# A helical minibinder against a ferredoxin domain

The starting design is a helical minibinder of 94 residues, set against a (2Fe-2S) ferredoxin domain-containing protein from Bacteroidota.

Target sequence: MGTEKIPIVICLGSSCFSRGNRETLEVIKSYLKTKKIEDKVVFKGQLCTESCNKGPVIWINNQKFEAVTQNNVVSILNQALKSIL

Starting binder sequence: GPPQEFENMDFMEEMLELEEKSLKKIAKRLKKAKEKKRSGGRSYKELFLEVVASDPELQKKFPKVVKNREVLEAMGDDMDKHDDDIDKVVEALQ

Structure prediction before any mutation:
């Protein structure tokens, strides 16, 4: 029943930092712990992004989500990670 | 692929926390320079690297990030690439 891990990539760059990605990372970490799915995801960061000016940007399961904030990230995670919840 | 450190969530959290605390210290330095009317002209990368090298509190709190010269250089380069966004952060901290 699904042994593959879902990749989550977050932008660590200064532009996404200025738009609140540190707070968003904290929410993601708490979400993964609370849902007990840390072992079902592969979490990665990167500094150089192609979409820095549309940030903050997060990729979940190879799907790009733009304008991600601490206010909408849980809804995005619920949608994108539904198969492993 | 990204560096191995960028697959470690604790390391990534420390990077972002170091950036936040360094920018607070940079904002204080730039505010004092305005009050004295001189000492401008340095890039955010130069200010960032100097703050990290001269501040024992940051070095003690974030030893893994501070010891990683490649990561510090990349953070500084990225600050300079997006200096207009960093300007807004610094101004908000003043």
């Amino acid at each position: 029943m699904g042994t593959e891990k879902i990749p989550i990539v977050i932008c660590l760059g200064s532009s996404c930092f200025s738009r609140g990605n540190r707070e968003t990372l904290e929410v993601i970490k708490s979400y993964l712990k609370t849902k007990k799915i840390e072992d079902k995801v592969v979490f990665k960061g990167q500094l150089c992004t192609e979409s820095c000016n549309k940030g903050p940007v997060i990729w979940i399961n190879n799907q790009k989500f733009e304008a991600v904030t601490q206010n909408n990230v849980v809804s995005i995670l619920n949608q994108a990670l539904k198969s492993i919840l | 692929g990204p560096p191995q450190e960028f697959e470690n969530m604790d390391f990534m959290e420390e990077m972002l926390e170091l950036e936040e605390k360094s920018l607070k210290k940079i904002a204080k330095r730039l505010k004092k320079a305005k009050e004295k009317k001189r000492s401008g002209g340095r890039s955010y990368k130069e200010l960032f690297l100097e703050v990290v090298a001269s501040d024992p509190e940051l070095q003690k709190k974030f030893p893994k990030v501070v010891k990683n010269r490649e990561v510090l250089e990349a953070m500084g380069d990225d600050m300079d690439k997006h200096d207009d966004d960093i300007d807004k952060v610094v101004e908000a901290l003043q």

The binder's N-terminal loop lies along a target strand, with binder Phe6 hydrogen-bonded backbone to backbone with target Gly45. Helix 1 crosses target Leu12, Phe17 and Phe43 and offers acidic side chains to target Arg22 and Lys29. Helices 5 and 6 meet target Ser14 and Ser15.

All the complexes here are computer models, so every binding outcome is a prediction and none is a measurement. Each mutant is made from, and compared with, the best design so far, called the template. Mutations are always in the binder.

## Along the target strand

Phenylalanine in place of Met12 is expected to reduce affinity. The methionine rests against target Leu12, Phe43 and Lys44, whereas the mutant has no dependable binding mode. A rigid ring may fit this surface less easily than a flexible chain.

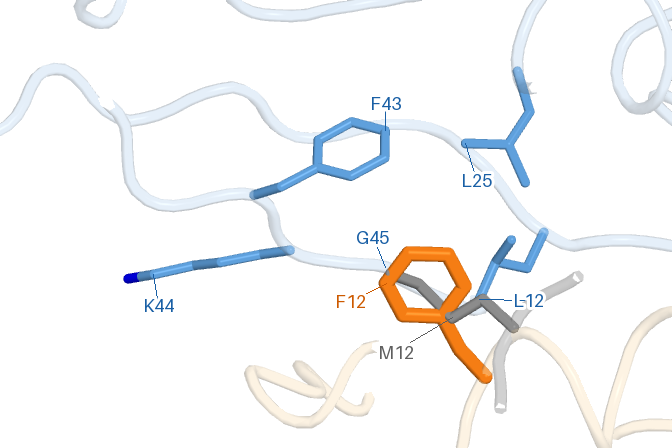
Phenylalanine in place of Met12 near target Leu12, Phe43 and Lys44, with the old side chain gray, the new one orange and target residues blue. Dashes in these pictures mark polar contacts in a single prediction; the discussion ignores those that don't recur across predictions.

Tyrosine in place of Phe6, together with valine in place of Glu7, underperforms in silico. In the template, Phe6 touches target Leu12, Gly45, Gln46 and Leu47, and Glu7 lies against target Lys44. The mutant cannot be placed reliably, and either the added hydroxyl or the branched valine could be responsible.

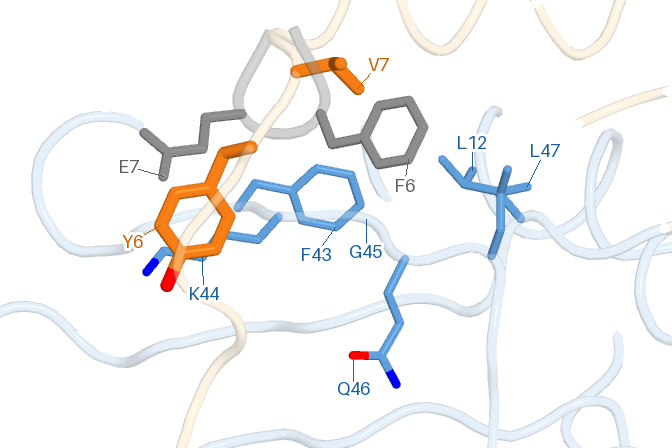
Tyrosine in place of Phe6 and valine in place of Glu7, laid onto the template's pose beside target Leu12 and Lys44 to Leu47.

With leucine in place of Phe6, asparagine in place of Met9 and aspartate in place of His82, the modelled interface deteriorates sharply. The pose becomes uncertain after changes to three areas at once: the loop's aromatic contact, Met9 against target Lys29 and Phe43, and His82 against target Ser15. No single mutation can be blamed.

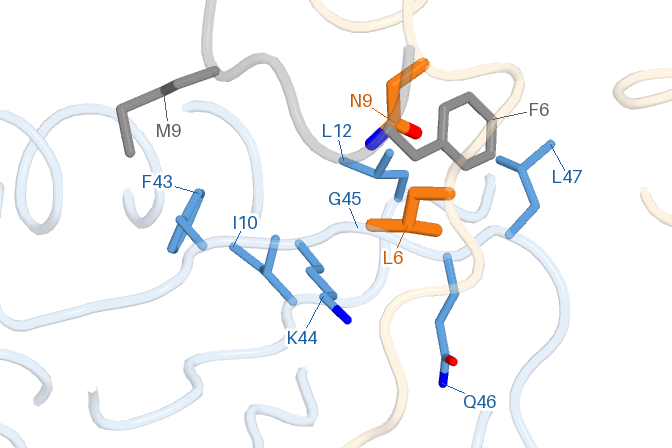
Leucine in place of Phe6 and asparagine in place of Met9, laid onto the template's pose near target Leu12, Phe43 and Gly45.

Combining tryptophan in place of Met12, asparagine in place of Asp85 and histidine in place of Ile86 is predicted to be harmful. No trustworthy pose emerges. Besides enlarging position 12, this mutant removes the charge that pairs Asp85 with target Arg19 and alters the residue resting on target Ser14.

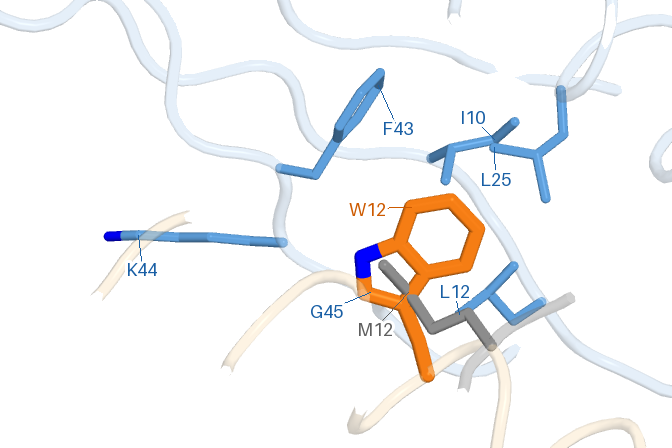
Tryptophan in place of Met12, near target Leu12, Leu25 and Phe43.

## The serine patch and the flanking contacts

Methionine in place of Glu20, with isoleucine in place of Asp85, ranks about level with the template. Position 20 loses its salt bridge to target Arg22 and now only grazes target Phe17. Isoleucine stays against target Ser15 but gives up the hydrogen bond to it and the salt bridge to target Arg19. These polar contacts seem dispensable, though a new backbone bond between binder Gln4 and target Leu47 may compensate. The template is unchanged.

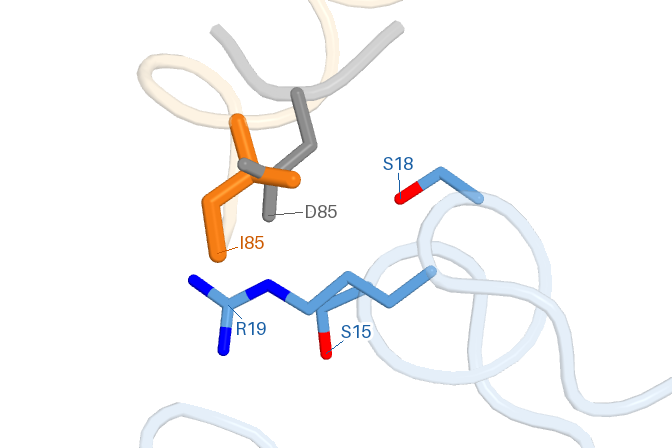
Isoleucine in place of Asp85, beside target Ser15, Ser18 and Arg19.

Proline in place of Asp85 is predicted to be harmless, though no gain. Its ring sits against target Ser14 and Ser15 with neither of the aspartate's polar bonds. Exposed charge pairs compete with water, which may explain why this one is cheap to lose.

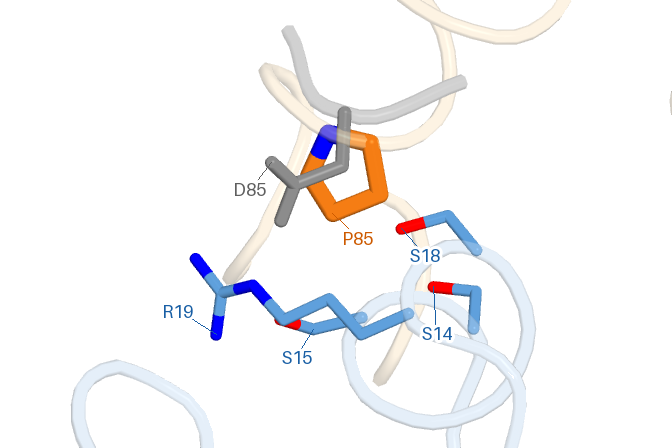
Proline in place of Asp85, beside target Ser14, Ser15 and Arg19.

Leucine in place of Phe6, alone this time, leaves predicted affinity about the same. It loses touch with target Leu12, Gln46 and Leu47 but keeps the backbone hydrogen bond to target Gly45. The backbone pairing may therefore matter more than the ring, and this mutation alone does not account for the earlier triple mutant's decline.

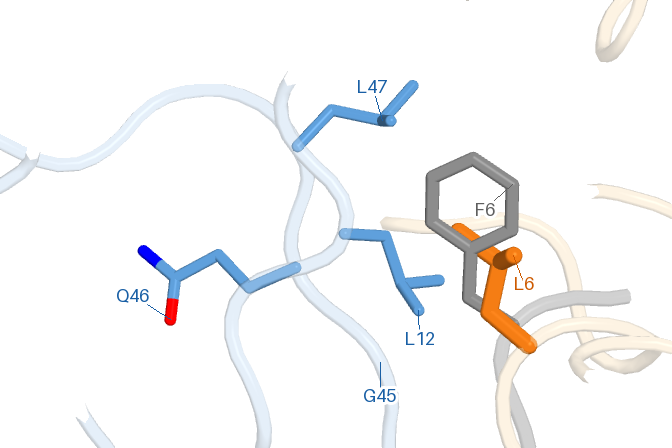
Leucine in place of Phe6, near target Leu12, Gly45, Gln46 and Leu47.

Leucine in place of Asp78 ranks worse. The aspartate lies against target Gly13 and hydrogen-bonds to both the backbone and the side chain of target Ser14. Leucine's side chain can make neither bond, a likely reason why the mutant finds no settled pose.

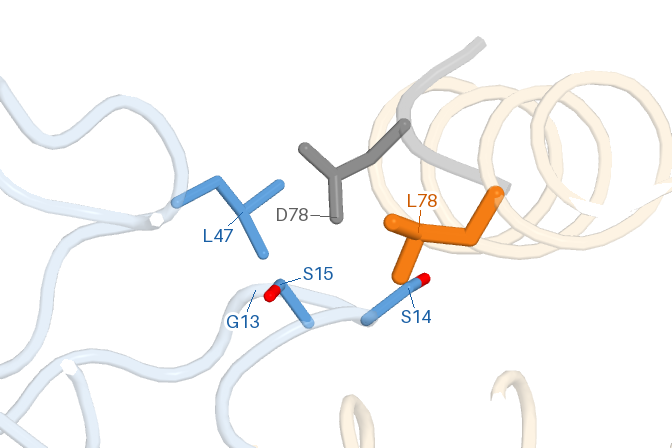
Leucine in place of Asp78, laid onto the template's pose near target Gly13, Ser14 and Ser15.

## Helix 1 and the loop leading into it

Leucine in place of Glu7, paired with phenylalanine in place of Glu19, makes little difference in silico. The leucine only brushes target Phe43 and Lys44. The phenylalanine contacts target Ser14 and Phe17 but forfeits the glutamate's hydrogen bond to the serine, perhaps trading polar contact for nonpolar.

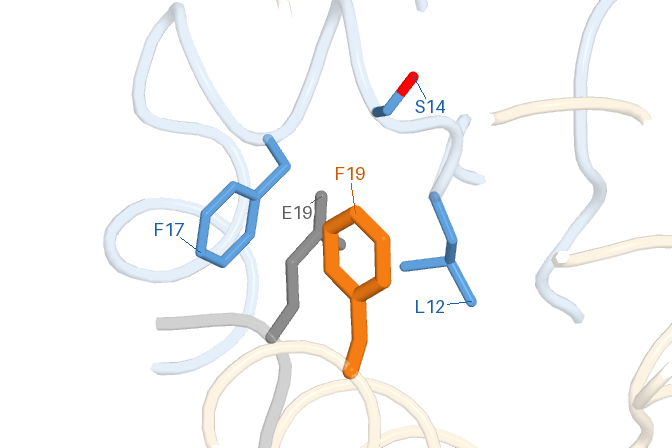
Phenylalanine in place of Glu19, near target Leu12, Ser14 and Phe17.

Leucine in place of Glu7, now with aspartate in place of Glu17, also ranks about the same. The pose shifts, and Leu7 takes over from binder Phe6 the backbone bond to target Gly45. Binder Asp17 forms a salt bridge with target Arg22, which the glutamate hardly reached. Neither mutation is kept.

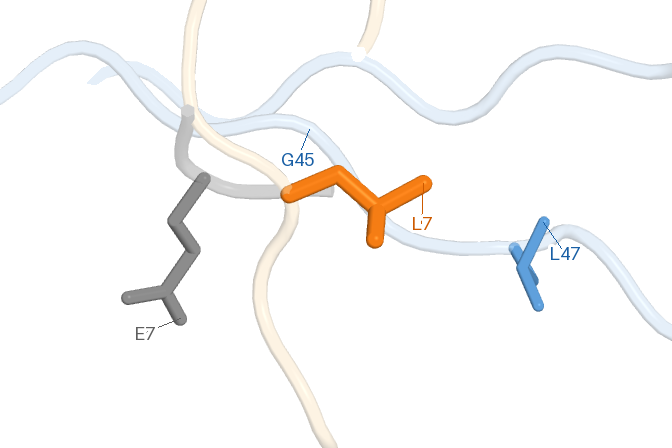
Leucine in place of Glu7 beside target Gly45 and Leu47, with the old binder laid onto the new pose.

Lysine in place of Glu19 is expected to enhance affinity. Like the glutamate, it hydrogen-bonds to target Ser14 and touches target Phe17, but it also bonds to the backbone of target Leu12. Lysine's long hydrocarbon stem and hydrogen-donating tip plausibly suit a site where an aromatic ring adjoins backbone carbonyls. This mutant becomes the template.

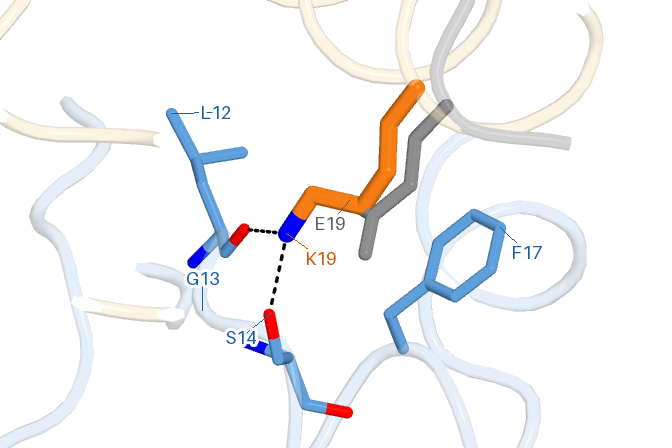
Lysine in place of Glu19, near target Leu12, Gly13, Ser14 and Phe17.

The modelled interface improves with proline in place of Met9 and valine in place of Glu20. Proline keeps the contacts with target Lys29 and Phe43 and may steady the start of helix 1, where its ring is easily accommodated. Valine stays against target Phe17 and Arg22 without the salt bridge, and binder Val89 now reaches that phenylalanine too. Binder Lys19 loses its bond to the target Leu12 backbone, so that bond appears optional. Both mutations enter the template, and their shares of the gain cannot be separated.

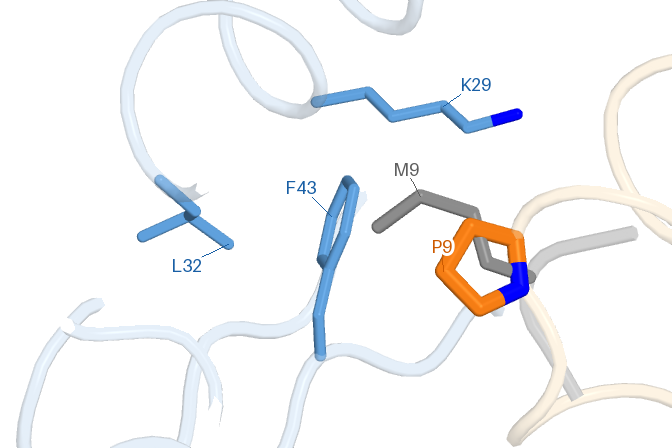
Proline in place of Met9, near target Lys29, Leu32 and Phe43.

## Around target Ser14, Phe17 and Arg22

Serine in place of Pro2, valine in place of Ala74 and methionine in place of Asp78 together rank far worse. The template's Pro2 touches target Lys44 and its Ala74 skims target Leu47, but the mutant's placement is unreliable. Losing Asp78's hydrogen bonds to target Ser14 is a reasonable suspect, given the result with leucine there, although the other mutations may contribute.

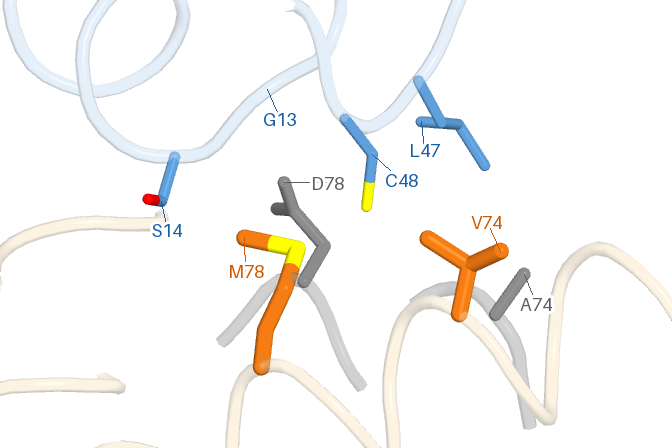
Methionine in place of Asp78 and valine in place of Ala74, near target Gly13, Ser14, Leu47 and Cys48.

Phenylalanine in place of Glu7, methionine in place of Lys19 and glutamate in place of Val20 are jointly predicted to be neutral. Phe7 meets target Leu12 and takes over the backbone bond to target Gly45. Met19 touches target Ser14 and Phe17 without a hydrogen bond, while Glu20 restores the salt bridge to target Arg22. Gains and losses may cancel, and the template stands.

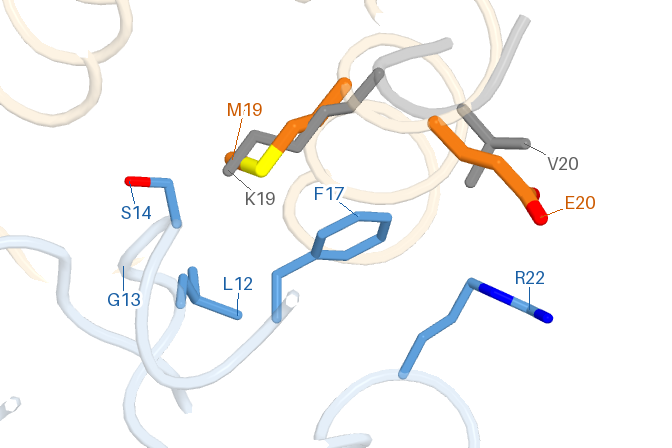
Methionine in place of Lys19 and glutamate in place of Val20, near target Ser14, Phe17 and Arg22.

Phenylalanine in place of Lys19 is expected to reduce affinity greatly. The ring touches target Ser14 and Phe17, but the hydrogen bond to the serine disappears, as does binder Val89's contact with target Phe17. These losses do not fully explain so large a drop, since methionine also lacks the bond and phenylalanine was tolerated on the starting design. Both of those cases involved other mutations, so context probably matters.

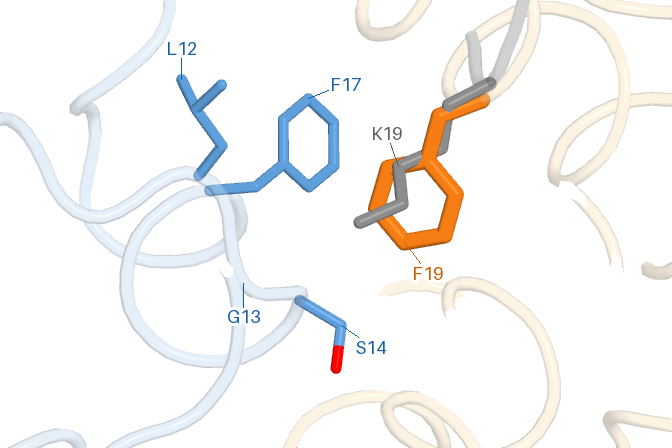
Phenylalanine in place of Lys19, near target Leu12, Ser14 and Phe17.

A mutant with aspartate in place of Asn8, aspartate in place of Glu17 and alanine in place of Ser22 outperforms the template in silico. Only Asp17 engages the target steadily, forming a salt bridge with target Arg22 despite lying near the like charge of target Glu26. Binder Gln4 also gains a backbone bond to target Leu47. The same salt bridge brought no net gain earlier, so indirect effects, such as alanine's preference for helices, may contribute. All three mutations are carried forward.

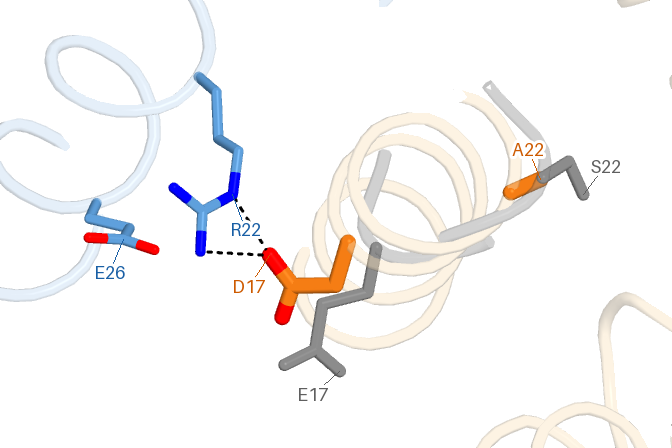
Aspartate in place of Glu17 and alanine in place of Ser22, with target Arg22 and Glu26.

## Side chains near target Leu12 and Ser14

Glutamine in place of Met79 is predicted to be very harmful. It adds a hydrogen bond to target Ser14, which the methionine scarcely reaches. However, binder Phe6 and Met15 lose contact with target Leu12, and binder Leu23 with target Phe17. The methionine may support the binder's own fold, so that a polar replacement disturbs packing elsewhere.

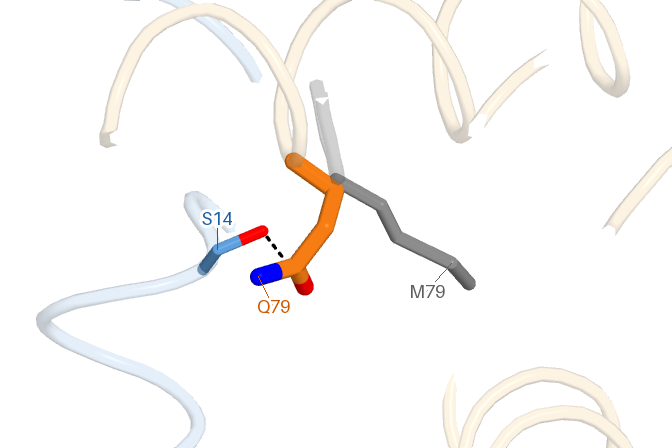
Glutamine in place of Met79, beside target Ser14.

Tryptophan in place of Met12, now on its own, underperforms by a wide margin in silico. It keeps the methionine's contacts and extends to target Ile10 and Leu25. Meanwhile binder Pro9 leaves target Lys29 and Phe43, and binder Asp10 loses its salt bridge to that lysine. The bulky ring seems to push the start of helix 1 away, consistent with the poor showing of every aromatic replacement here.

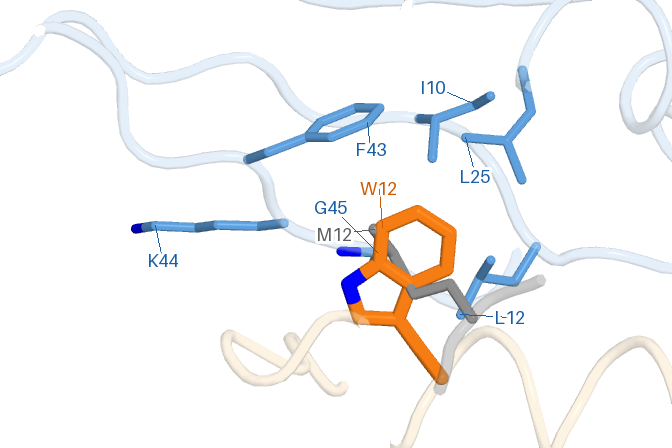
Tryptophan in place of Met12, among target Ile10, Leu12, Leu25 and Phe43.

## What the target wants from a binder

The best design is the last template, which carries Asp8, Pro9, Asp17, Lys19, Val20 and Ala22. It ranks far better than the starting design, and its interface is predicted with confidence.

Final binder sequence: GPPQEFEDPDFMEEMLDLKVKALKKIAKRLKKAKEKKRSGGRSYKELFLEVVASDPELQKKFPKVVKNREVLEAMGDDMDKHDDDIDKVVEALQ

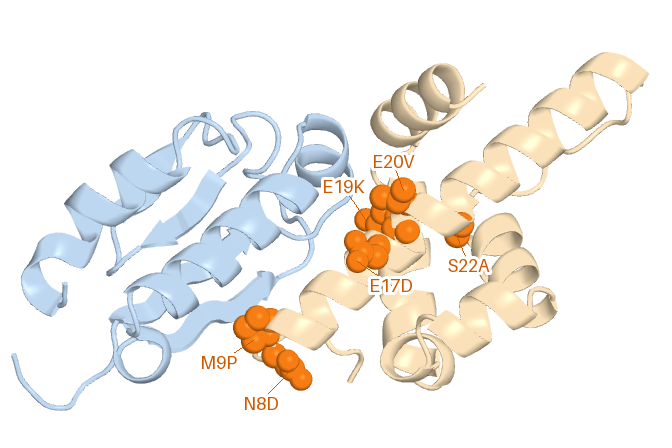
The whole final complex, with the target pale blue, the binder pale orange and the side chains that differ from the start as orange spheres.

The predictions favor a binder whose loop pairs with the target backbone at Gly45 and Leu47, with phenylalanine or leucine at binder position 6. Beside it, the nonpolar surface of target Leu12 and Phe43 is best served by flexible methionine at binder position 12. Around target Ser14, the models prefer polar partners: aspartate at binder position 78 and lysine at 19.

The favored combinations also put proline at the start of helix 1, valine against target Phe17, and aspartate facing target Arg22, though none of these is tested alone. Acidic side chains face target Lys29 in every template, whereas binder position 85 tolerates losing its charge.

The predictions argue against aromatic rings at binder position 12, phenylalanine in place of Lys19, nonpolar replacements for Asp78 and glutamine in place of Met79. An added contact is a poor bargain in these models when it comes at the expense of the surrounding packing.